Side-chain substitutions in a minibinder against a DUF503 protein

The DUF503 domain-containing protein from Phycisphaerae presents a mixed chemical problem: a binder has to cover largely nonpolar side chains on both a β-sheet and a helix while accommodating the charged residues around them. The binder here has 63 residues in three helices. All structures are computed, and every change in binding is a prediction rather than a measurement.

Target sequence: MLIGILQFDIHIHDSRSLKDKRRVILALKDRLHREHQAAVAEIAHQDTLNLARLGLAIVGSDGKHVGQTLDRLVEKIRTTVAGEAELGEVTRKVAHIESMRNVSESKDDADTATLADEMAARARELLGD

Starting binder: DTDMELLERILEESPDFVIVIAKAIMEYGKRMGDDKKILKIGMKVLQMGLEEYEKQEKEKRNN

A model of the two together, with the target as the first chain:
């Protein structure tokens, strides 16, 4: 299992409030999730109206496909924000996660999917504040 | 550099992003027919993110 990661800056034109910035970011997040199943979070500059640093993650089984998807995502970001913002610095990384052996050898639990759902629900509650 | 070092670096900077990464892993595990190995990895990453998020929120309230 591979995780593709992008960290990127967007320079938002004429942002006068956090509401204006959030609108640009939410539109981008929604489009990337819908079209590429990409998960996006704001990772820095939360108090700066005209700059955001965002993190993006995708998951896949094939490194070539993950890498190509990241490349398409960079272009999608640039075109999606055009007119309201400009894409700045981009950093990308591909990582292998399934080789973390100390994680996969915990006790067998037939209810793993149920526990995963419970943990996801807790995360939604904490972040939804 | 190991993949855990990358994740730990991201965790310090943005536990929110680690939580998003974890959700992406868990969504993938579910699409693969509730793959236990993938879901366990996602739950471990999610736990790391949640623990750091709560720690940083506690530090904000104490300042």
């Amino acid at each position: 299992m591979l995780i593709g990661i992008l960290q990127f800056d967007i320079h938002i034109h004429d942002s006068r409030s956090l509401k204006d910035k959030r609108r640009v970011i939410l539109a981008l997040k929604d489009r990337l999730h819908r079209e590429h199943q990409a998960a996006v979070a704001e990772i820095a500059h939360q108090d700066t109206l005209n700059l955001a640093r965002l993190g993006l993650a995708i998951v896949g089984s094939d490194g070539k496909h993950v890498g190509q998807t990241l490349d398409r995502l960079v272009e999608k970001i640039r075109t999606t924000v055009a007119g309201e913002a400009e894409l700045g610095e981009v950093t990308r990384k591909v990582a292998h996660i399934e080789s973390m052996r100390n994680v996969s050898e915990s006790k067998d639990d037939a209810d793993t999917a149920t526990l995963a759902d419970e943990m996801a629900a807790r995360a939604r509650e904490l972040l939804g504040d | 550099d190991t993949d855990m070092e990358l994740l730990e670096r991201i965790l310090e900077e943005s536990p929110d992003f680690v939580i998003v990464i974890a959700k992406a892993i868990m969504e993938y595990g579910k699409r693969m027919g509730d793959d236990k190995k993938i879901l366990k990895i996602g739950m471990k990453v999610l736990q790391m993110g949640l623990e750091e998020y709560e720690k940083q929120e506690k530090e904000k309230r104490n300042n």

In the starting model, binder helix 1 lies by target Lys93 to His96, helix 2 crosses the sheet, and helix 3 follows the target helix from Thr112 to Leu127. All substitutions are in the binder. Each mutant is made from and compared with the parent sequence, the best design so far, and is carried forward only where stated.

Aspartate 34 to glutamate is predicted to be harmless. This loop aspartate rests against target Ala113, whereas the longer glutamate keeps the charge but only grazes the alanine, suggesting that the contact contributes little.

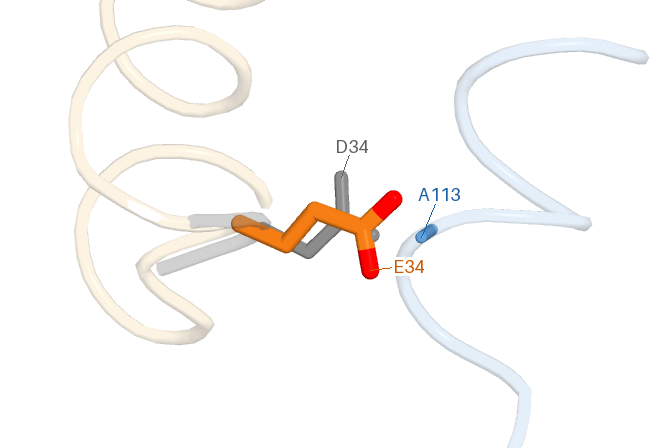
Aspartate 34 to glutamate beside target Ala113, with the old side chain gray, the new one orange and the target blue. Only one of the repeated predictions is pictured each time, with dashes for its possible hydrogen bonds; a bond that most other predictions lack is treated as absent in the text.

Isoleucine 25 to alanine with glutamate 54 to methionine is predicted to destabilize the complex greatly. In the parent sequence, Ile25 covers target Met1 and Ile3, while Glu54 forms a salt bridge with target Arg122 and touches Leu126. The mutant cannot be placed reliably on the target. Lost nonpolar bulk, the lost charge pair or both could be responsible.

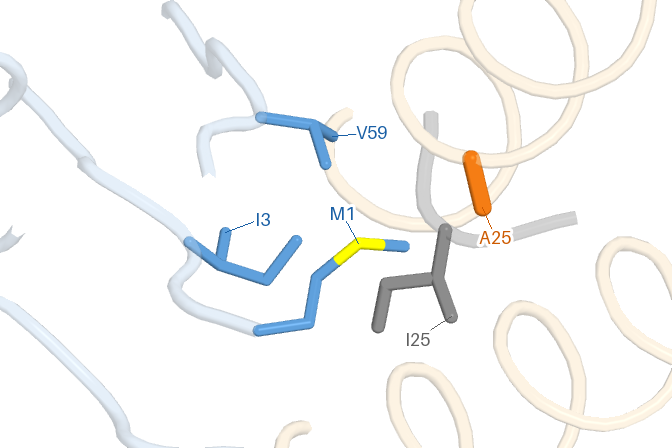
Isoleucine 25 to alanine, with target Met1, Ile3 and Val59.

Phenylalanine 17 to tyrosine with alanine 24 to methionine gives a large predicted loss. Binder Phe17 sits on the sheet among target Ile5, Ile43, Gly55 and Leu56, and binder Ala24 lies just within reach of target Ala39 and Val59. A buried hydroxyl or a crowded methionine could be costly, but there is no dependable model of the mutant to distinguish them.

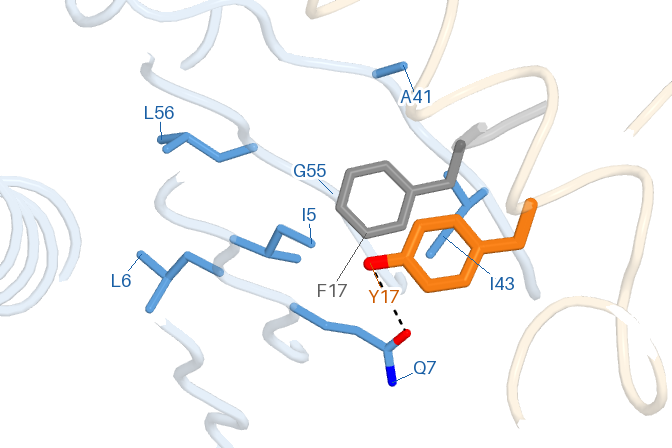
Phenylalanine 17 to tyrosine among target Ile5, Ile43, Gly55 and Leu56.

Lysine 37 to tyrosine leaves predicted affinity about the same. The lysine skims target Glu98, and the tyrosine skims both Glu98 and Glu105, so the ring apparently finds little surface to cover.

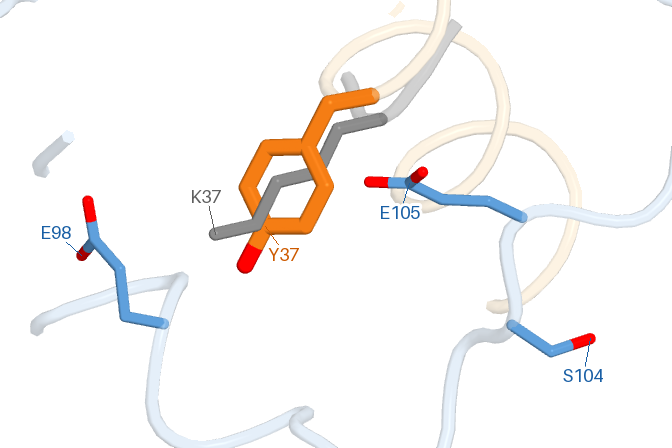
Lysine 37 to tyrosine near target Glu98, Ser104 and Glu105.

Lysine 36 to arginine is predicted to be neutral. The lysine, in helix 3, only brushes target Asp109, Ala110 and Thr112, and the arginine makes no lasting contact, as suits a peripheral position.

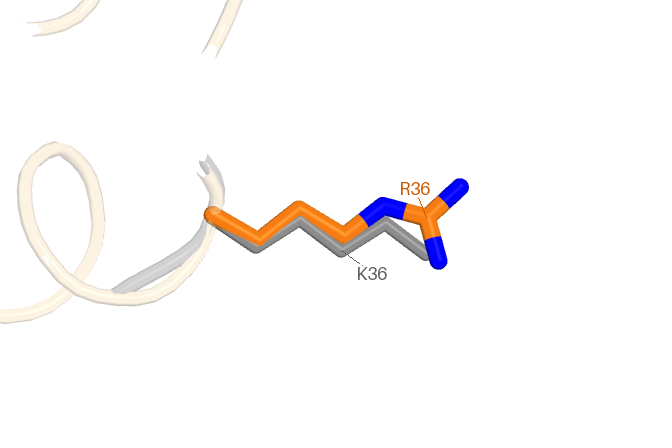
Lysine 36 to arginine, with the old binder laid onto the new pose and no target residue close enough to draw.

Serine 14 to tryptophan with isoleucine 41 to leucine brings little predicted change. The loop serine hardly reaches target Ile43, whereas tryptophan lies against it and Gln7. Binder Leu41 keeps target Met1 and Ile97 but gives up Val103. The two effects may be small or may cancel.

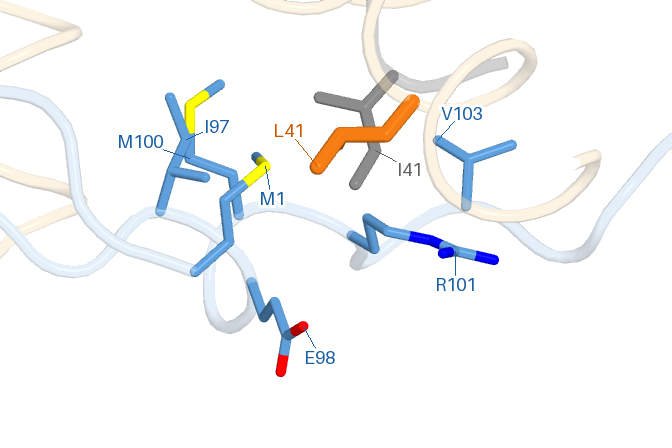
Isoleucine 41 to leucine, with target Met1, Ile97 and Val103.

Isoleucine 19 to valine with lysine 40 to histidine is predicted to be harmless. The smaller valine still meets target Leu127, and histidine, like the lysine, stays at the fringe near target Val103. The nonpolar packing seems largely preserved.

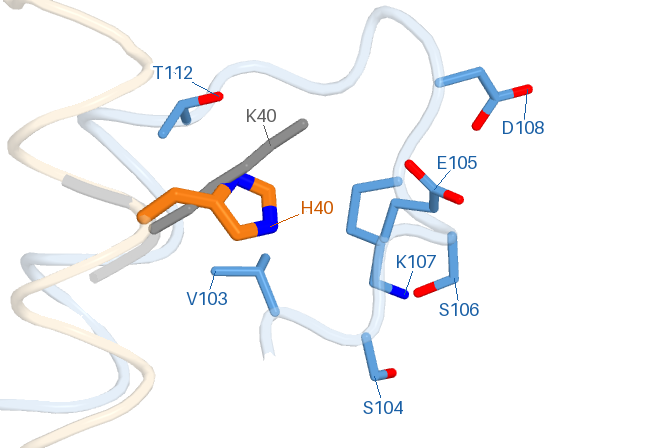
Lysine 40 to histidine near target Val103, Ser104 and Thr112.

Leucine 46 to phenylalanine gives a large predicted gain, and this mutant becomes the parent sequence. Leucine engages only target Met119, whereas the ring spans Met119, Arg122, Ala123 and Leu126. A broad, flat side chain probably fills the space along successive turns of the target helix better. Other contacts rearrange, with binder Val20 gaining target Leu56 and Leu127 and binder Leu50 leaving target Ala123.

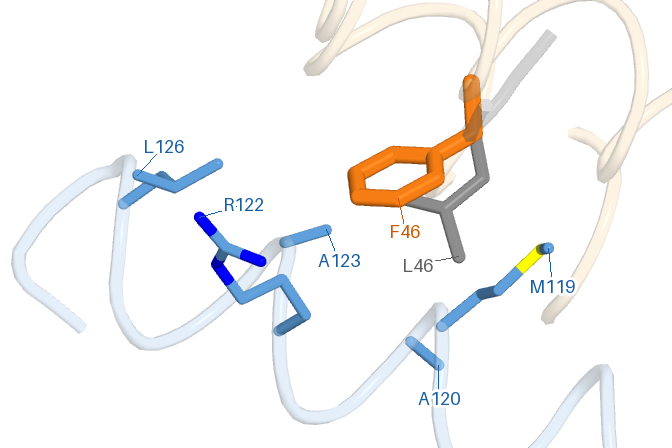
Leucine 46 to phenylalanine, with target Met119, Arg122, Ala123 and Leu126.

With methionine 26 to isoleucine and methionine 43 to lysine, predicted affinity decreases sharply. Binder residue 26 trades target Met119 and Ala120 for Ala116, while Lys43 keeps target Leu115 and Met119 but loses Ala116. A charge on this nonpolar patch is a plausible cause, though the shorter, branched isoleucine may also contribute.

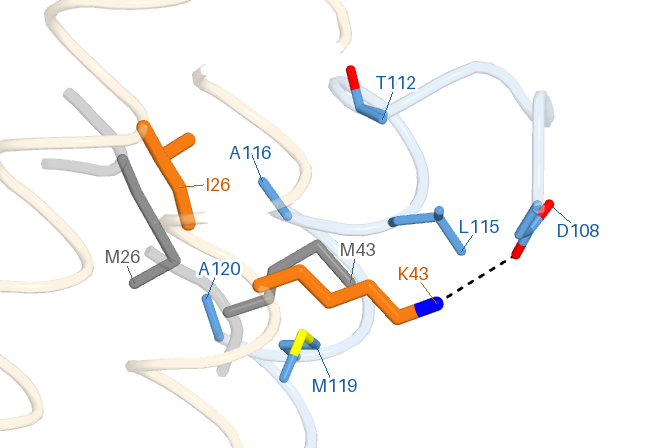
Methionine 43 to lysine and methionine 26 to isoleucine, with target Leu115, Ala116, Met119 and Ala120.

Aspartate 1 to methionine with arginine 9 to glutamate is predicted to stabilize the complex, and both are carried forward. The aspartate has no settled partner, whereas methionine lies against target Lys93 and Ala95 and forms a backbone-to-backbone hydrogen bond with target His96. At binder position 9, a positive charge near target Lys93 gives way to a salt bridge with it. Both changes make chemical sense, and their shares cannot be separated.

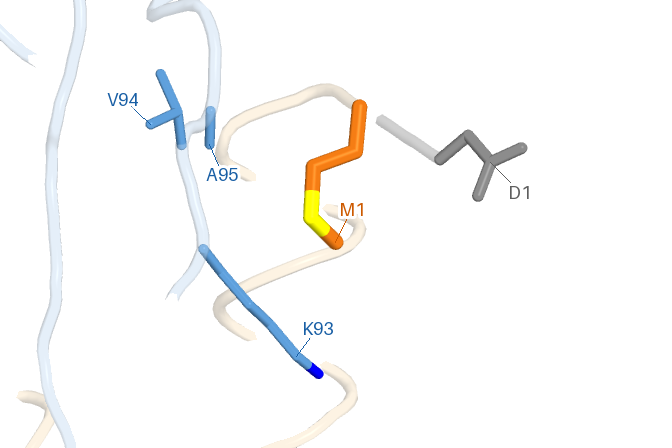
Aspartate 1 to methionine beside target Lys93, Val94 and Ala95.

Glutamate 27 to aspartate with isoleucine 41 to arginine is predicted to be very harmful. Either acid hydrogen-bonds to target His33, but arginine exchanges the isoleucine's packing against target Ile97 and Met100 for a salt bridge with Glu98. The binder shifts, and its Met1 loses the backbone bond to target His96. The new charge pair may be poor compensation for the nonpolar contact.

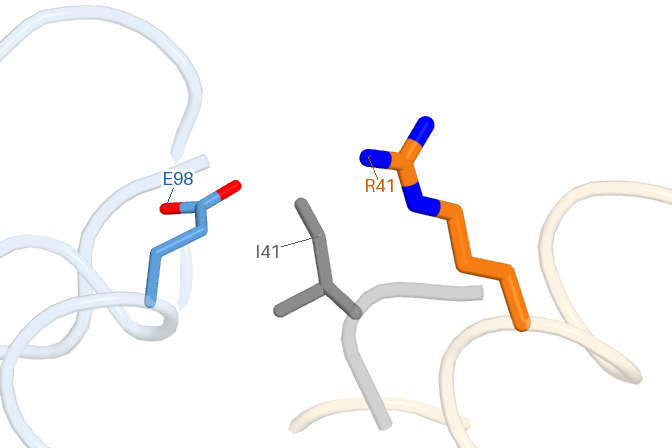
Isoleucine 41 to arginine near target Glu98, with the old binder laid onto the new pose.

Arginine 31 to leucine with methionine 43 to tyrosine produces a large predicted loss. Leucine drops the arginine's contact with target Gln37, and tyrosine retains target Met119 but not Leu115 or Ala116. A rigid ring may follow this helix less well than flexible methionine, although either substitution could account for the result.

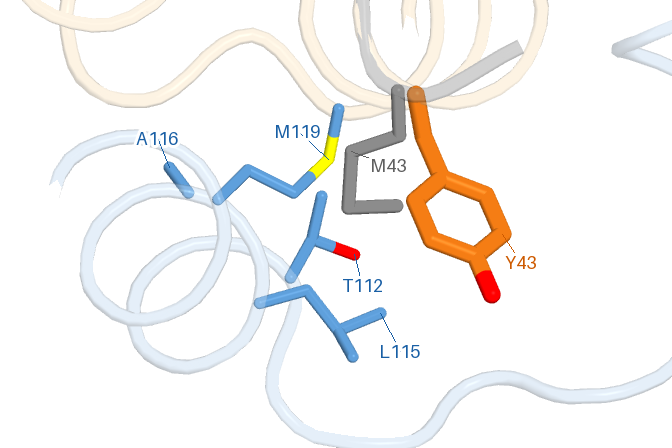
Methionine 43 to tyrosine, with target Leu115, Ala116 and Met119.

Arginine 31 to lysine, on its own, is predicted to destabilize the complex greatly. The charge stays, but the contact with target Gln37 disappears, as it does with leucine. This suggests a need for arginine's reach or its flat guanidinium group, though the modest contact change does not fully explain so large an effect.

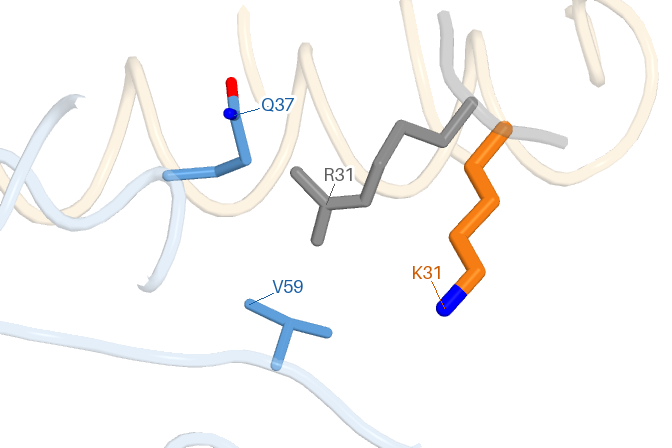
Arginine 31 to lysine near target Gln37 and Val59.

Aspartate 16 to phenylalanine with lysine 23 to serine leaves predicted affinity essentially level. The ring keeps target Ile43 and adds Leu127. Serine forfeits the lysine's salt bridge with target Asp129 and its close contact with Ala39 and Arg124, so a gain at one position may mask a loss at the other.

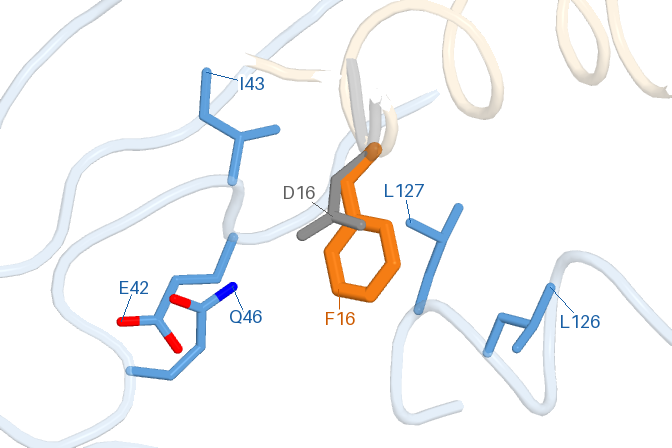
Aspartate 16 to phenylalanine, with target Ile43 and Leu127.

Aspartate 34 to methionine with phenylalanine 46 to leucine causes a steep decrease in predicted affinity, and no reliable binding arrangement emerges. In the parent sequence, Asp34 scarcely meets target Ala113, while Phe46 reaches from target Met119 to Leu126. Removing the ring reverses the earlier predicted gain and is the likelier cause.

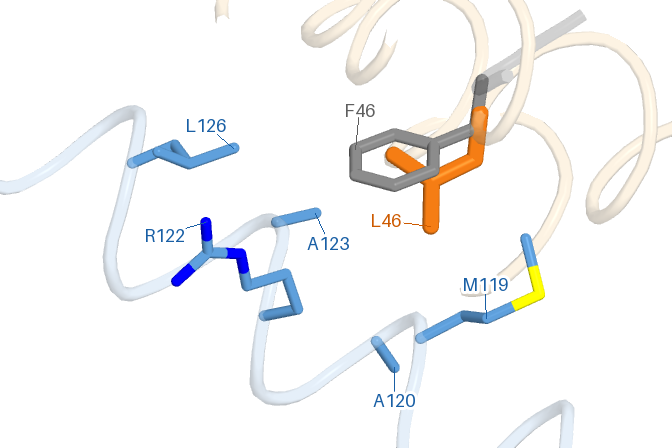
Phenylalanine 46 to leucine, with target Met119, Arg122, Ala123 and Leu126.

Phenylalanine 17 to alanine with aspartate 34 to alanine is predicted to be very harmful, leaving the binder's placement uncertain. A methyl group cannot cover the ring's patch of target Ile5, Gln7, Ile43, Gly55 and Leu56. That probably matters more than the faint contact of binder Asp34 with target Ala113, though neither substitution is tested alone.

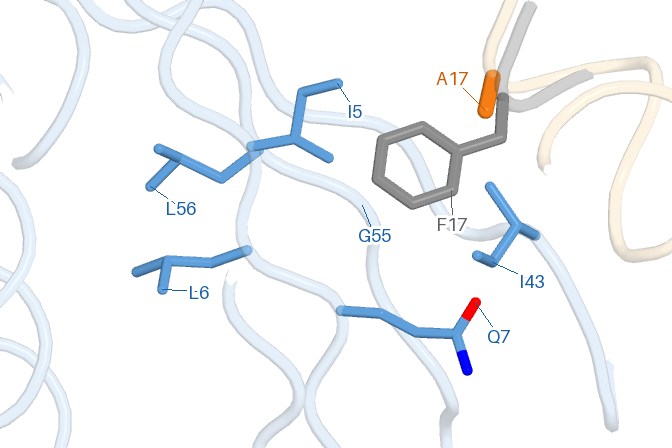
Phenylalanine 17 to alanine among target Ile5, Gln7, Ile43 and Leu56.

Aspartate 3 to leucine with aspartate 16 to leucine gives a predicted gain, and both enter the parent sequence. Binder Leu3 gives up the aspartate's hydrogen bonds to target Glu98 and Ser99, keeps Ile97 and the backbone bond to His96, and adds target Ile3. Binder Leu16 meets target Ile43, as the aspartate does. Leucine is probably easier than a carboxylate to bury beside these isoleucines, but neither position can take sole credit.

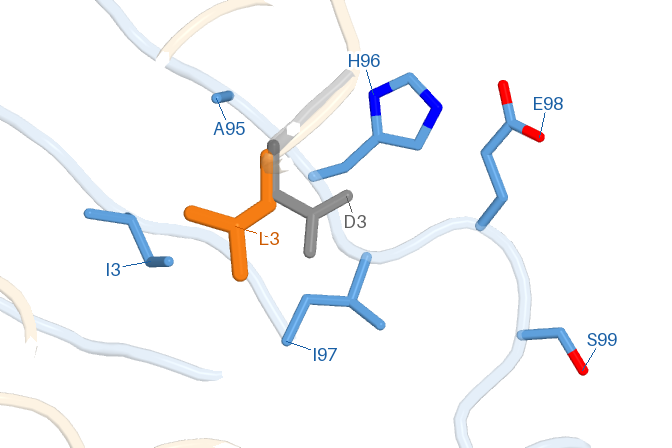
Aspartate 3 to leucine, with target Ile3, His96 and Ile97.

Threonine 2 to histidine is predicted to make little difference. Both residues only graze target Ala95 and His96, and histidine's added approach to target Glu98 is just as light.

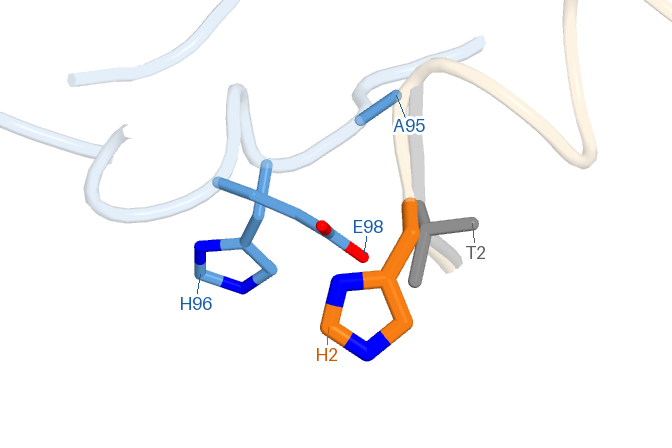
Threonine 2 to histidine near target Ala95, His96 and Glu98.

Leucine 16 to phenylalanine with alanine 24 to methionine brings a large predicted loss. The ring adds target Leu127 to Ile43, and methionine extends beyond the alanine's partner, target Ala57, to Ala39, Ile58 and Val59. However, binder Val20 loses target Leu56, binder Lys23 loses target Ala39, and binder Glu27 loses its hydrogen bond to target His33. Methionine may be wedging helix 2 away from the sheet. It is the likelier cause, since both mutants containing it fare badly, whereas Phe16 also appears in a neutral one.

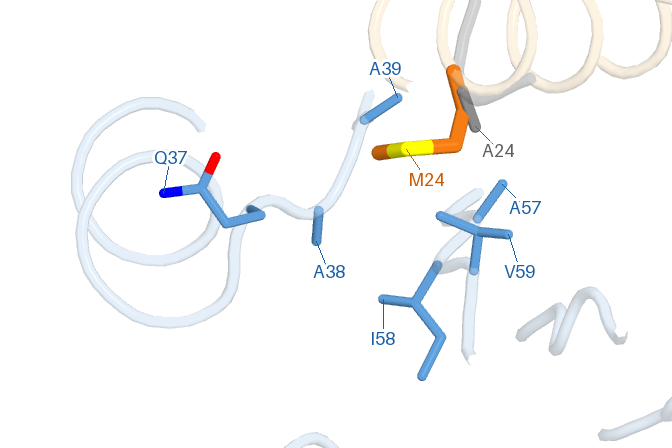
Alanine 24 to methionine, with target Ala39, Ala57, Ile58 and Val59.

The best design overall carries aspartate 1 to methionine, aspartate 3 to leucine, arginine 9 to glutamate, aspartate 16 to leucine and leucine 46 to phenylalanine. It shows a large predicted gain over the start, and its interface is modelled with confidence.

Final binder: MTLMELLEEILEESPLFVIVIAKAIMEYGKRMGDDKKILKIGMKVFQMGLEEYEKQEKEKRNN

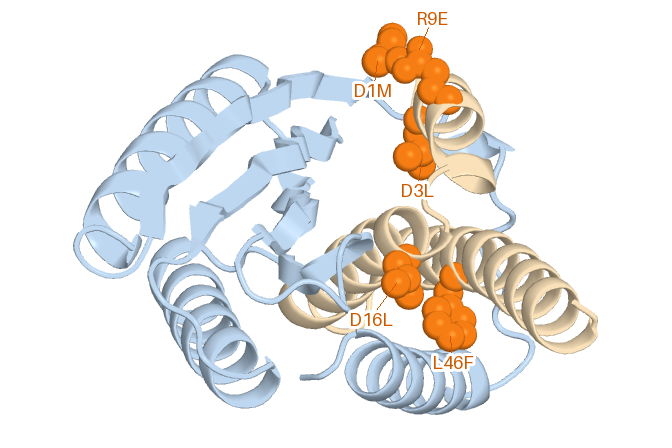
The final complex, with the target pale blue, the binder pale orange and the side chains that differ from the start as orange spheres.

Against this target, the predictions favor a phenylalanine on each main surface: binder position 46 on the helix around target Met119 and Ala123 and, on evidence from paired substitutions, position 17 on the sheet around target Ile5 and Leu56. They favor arginine at binder position 31, beside target Gln37. Paired substitutions also support keeping the binder's small Ala24 and its nonpolar Ile25, Met26, Ile41 and Met43, with methionine at position 1, leucines at 3 and 16, and glutamates at 9 and 54 facing target Lys93 and Arg122. Binder positions 2, 34, 36, 37 and 40 appear to allow some variation.

The predictions argue against replacing binder Arg31, even with lysine, and against shrinking either phenylalanine. With less certainty about the individual causes, they also disfavor tyrosine at binder positions 17 and 43, bulk at 24, and positive charge at 41 or 43, where the target offers mainly nonpolar surface.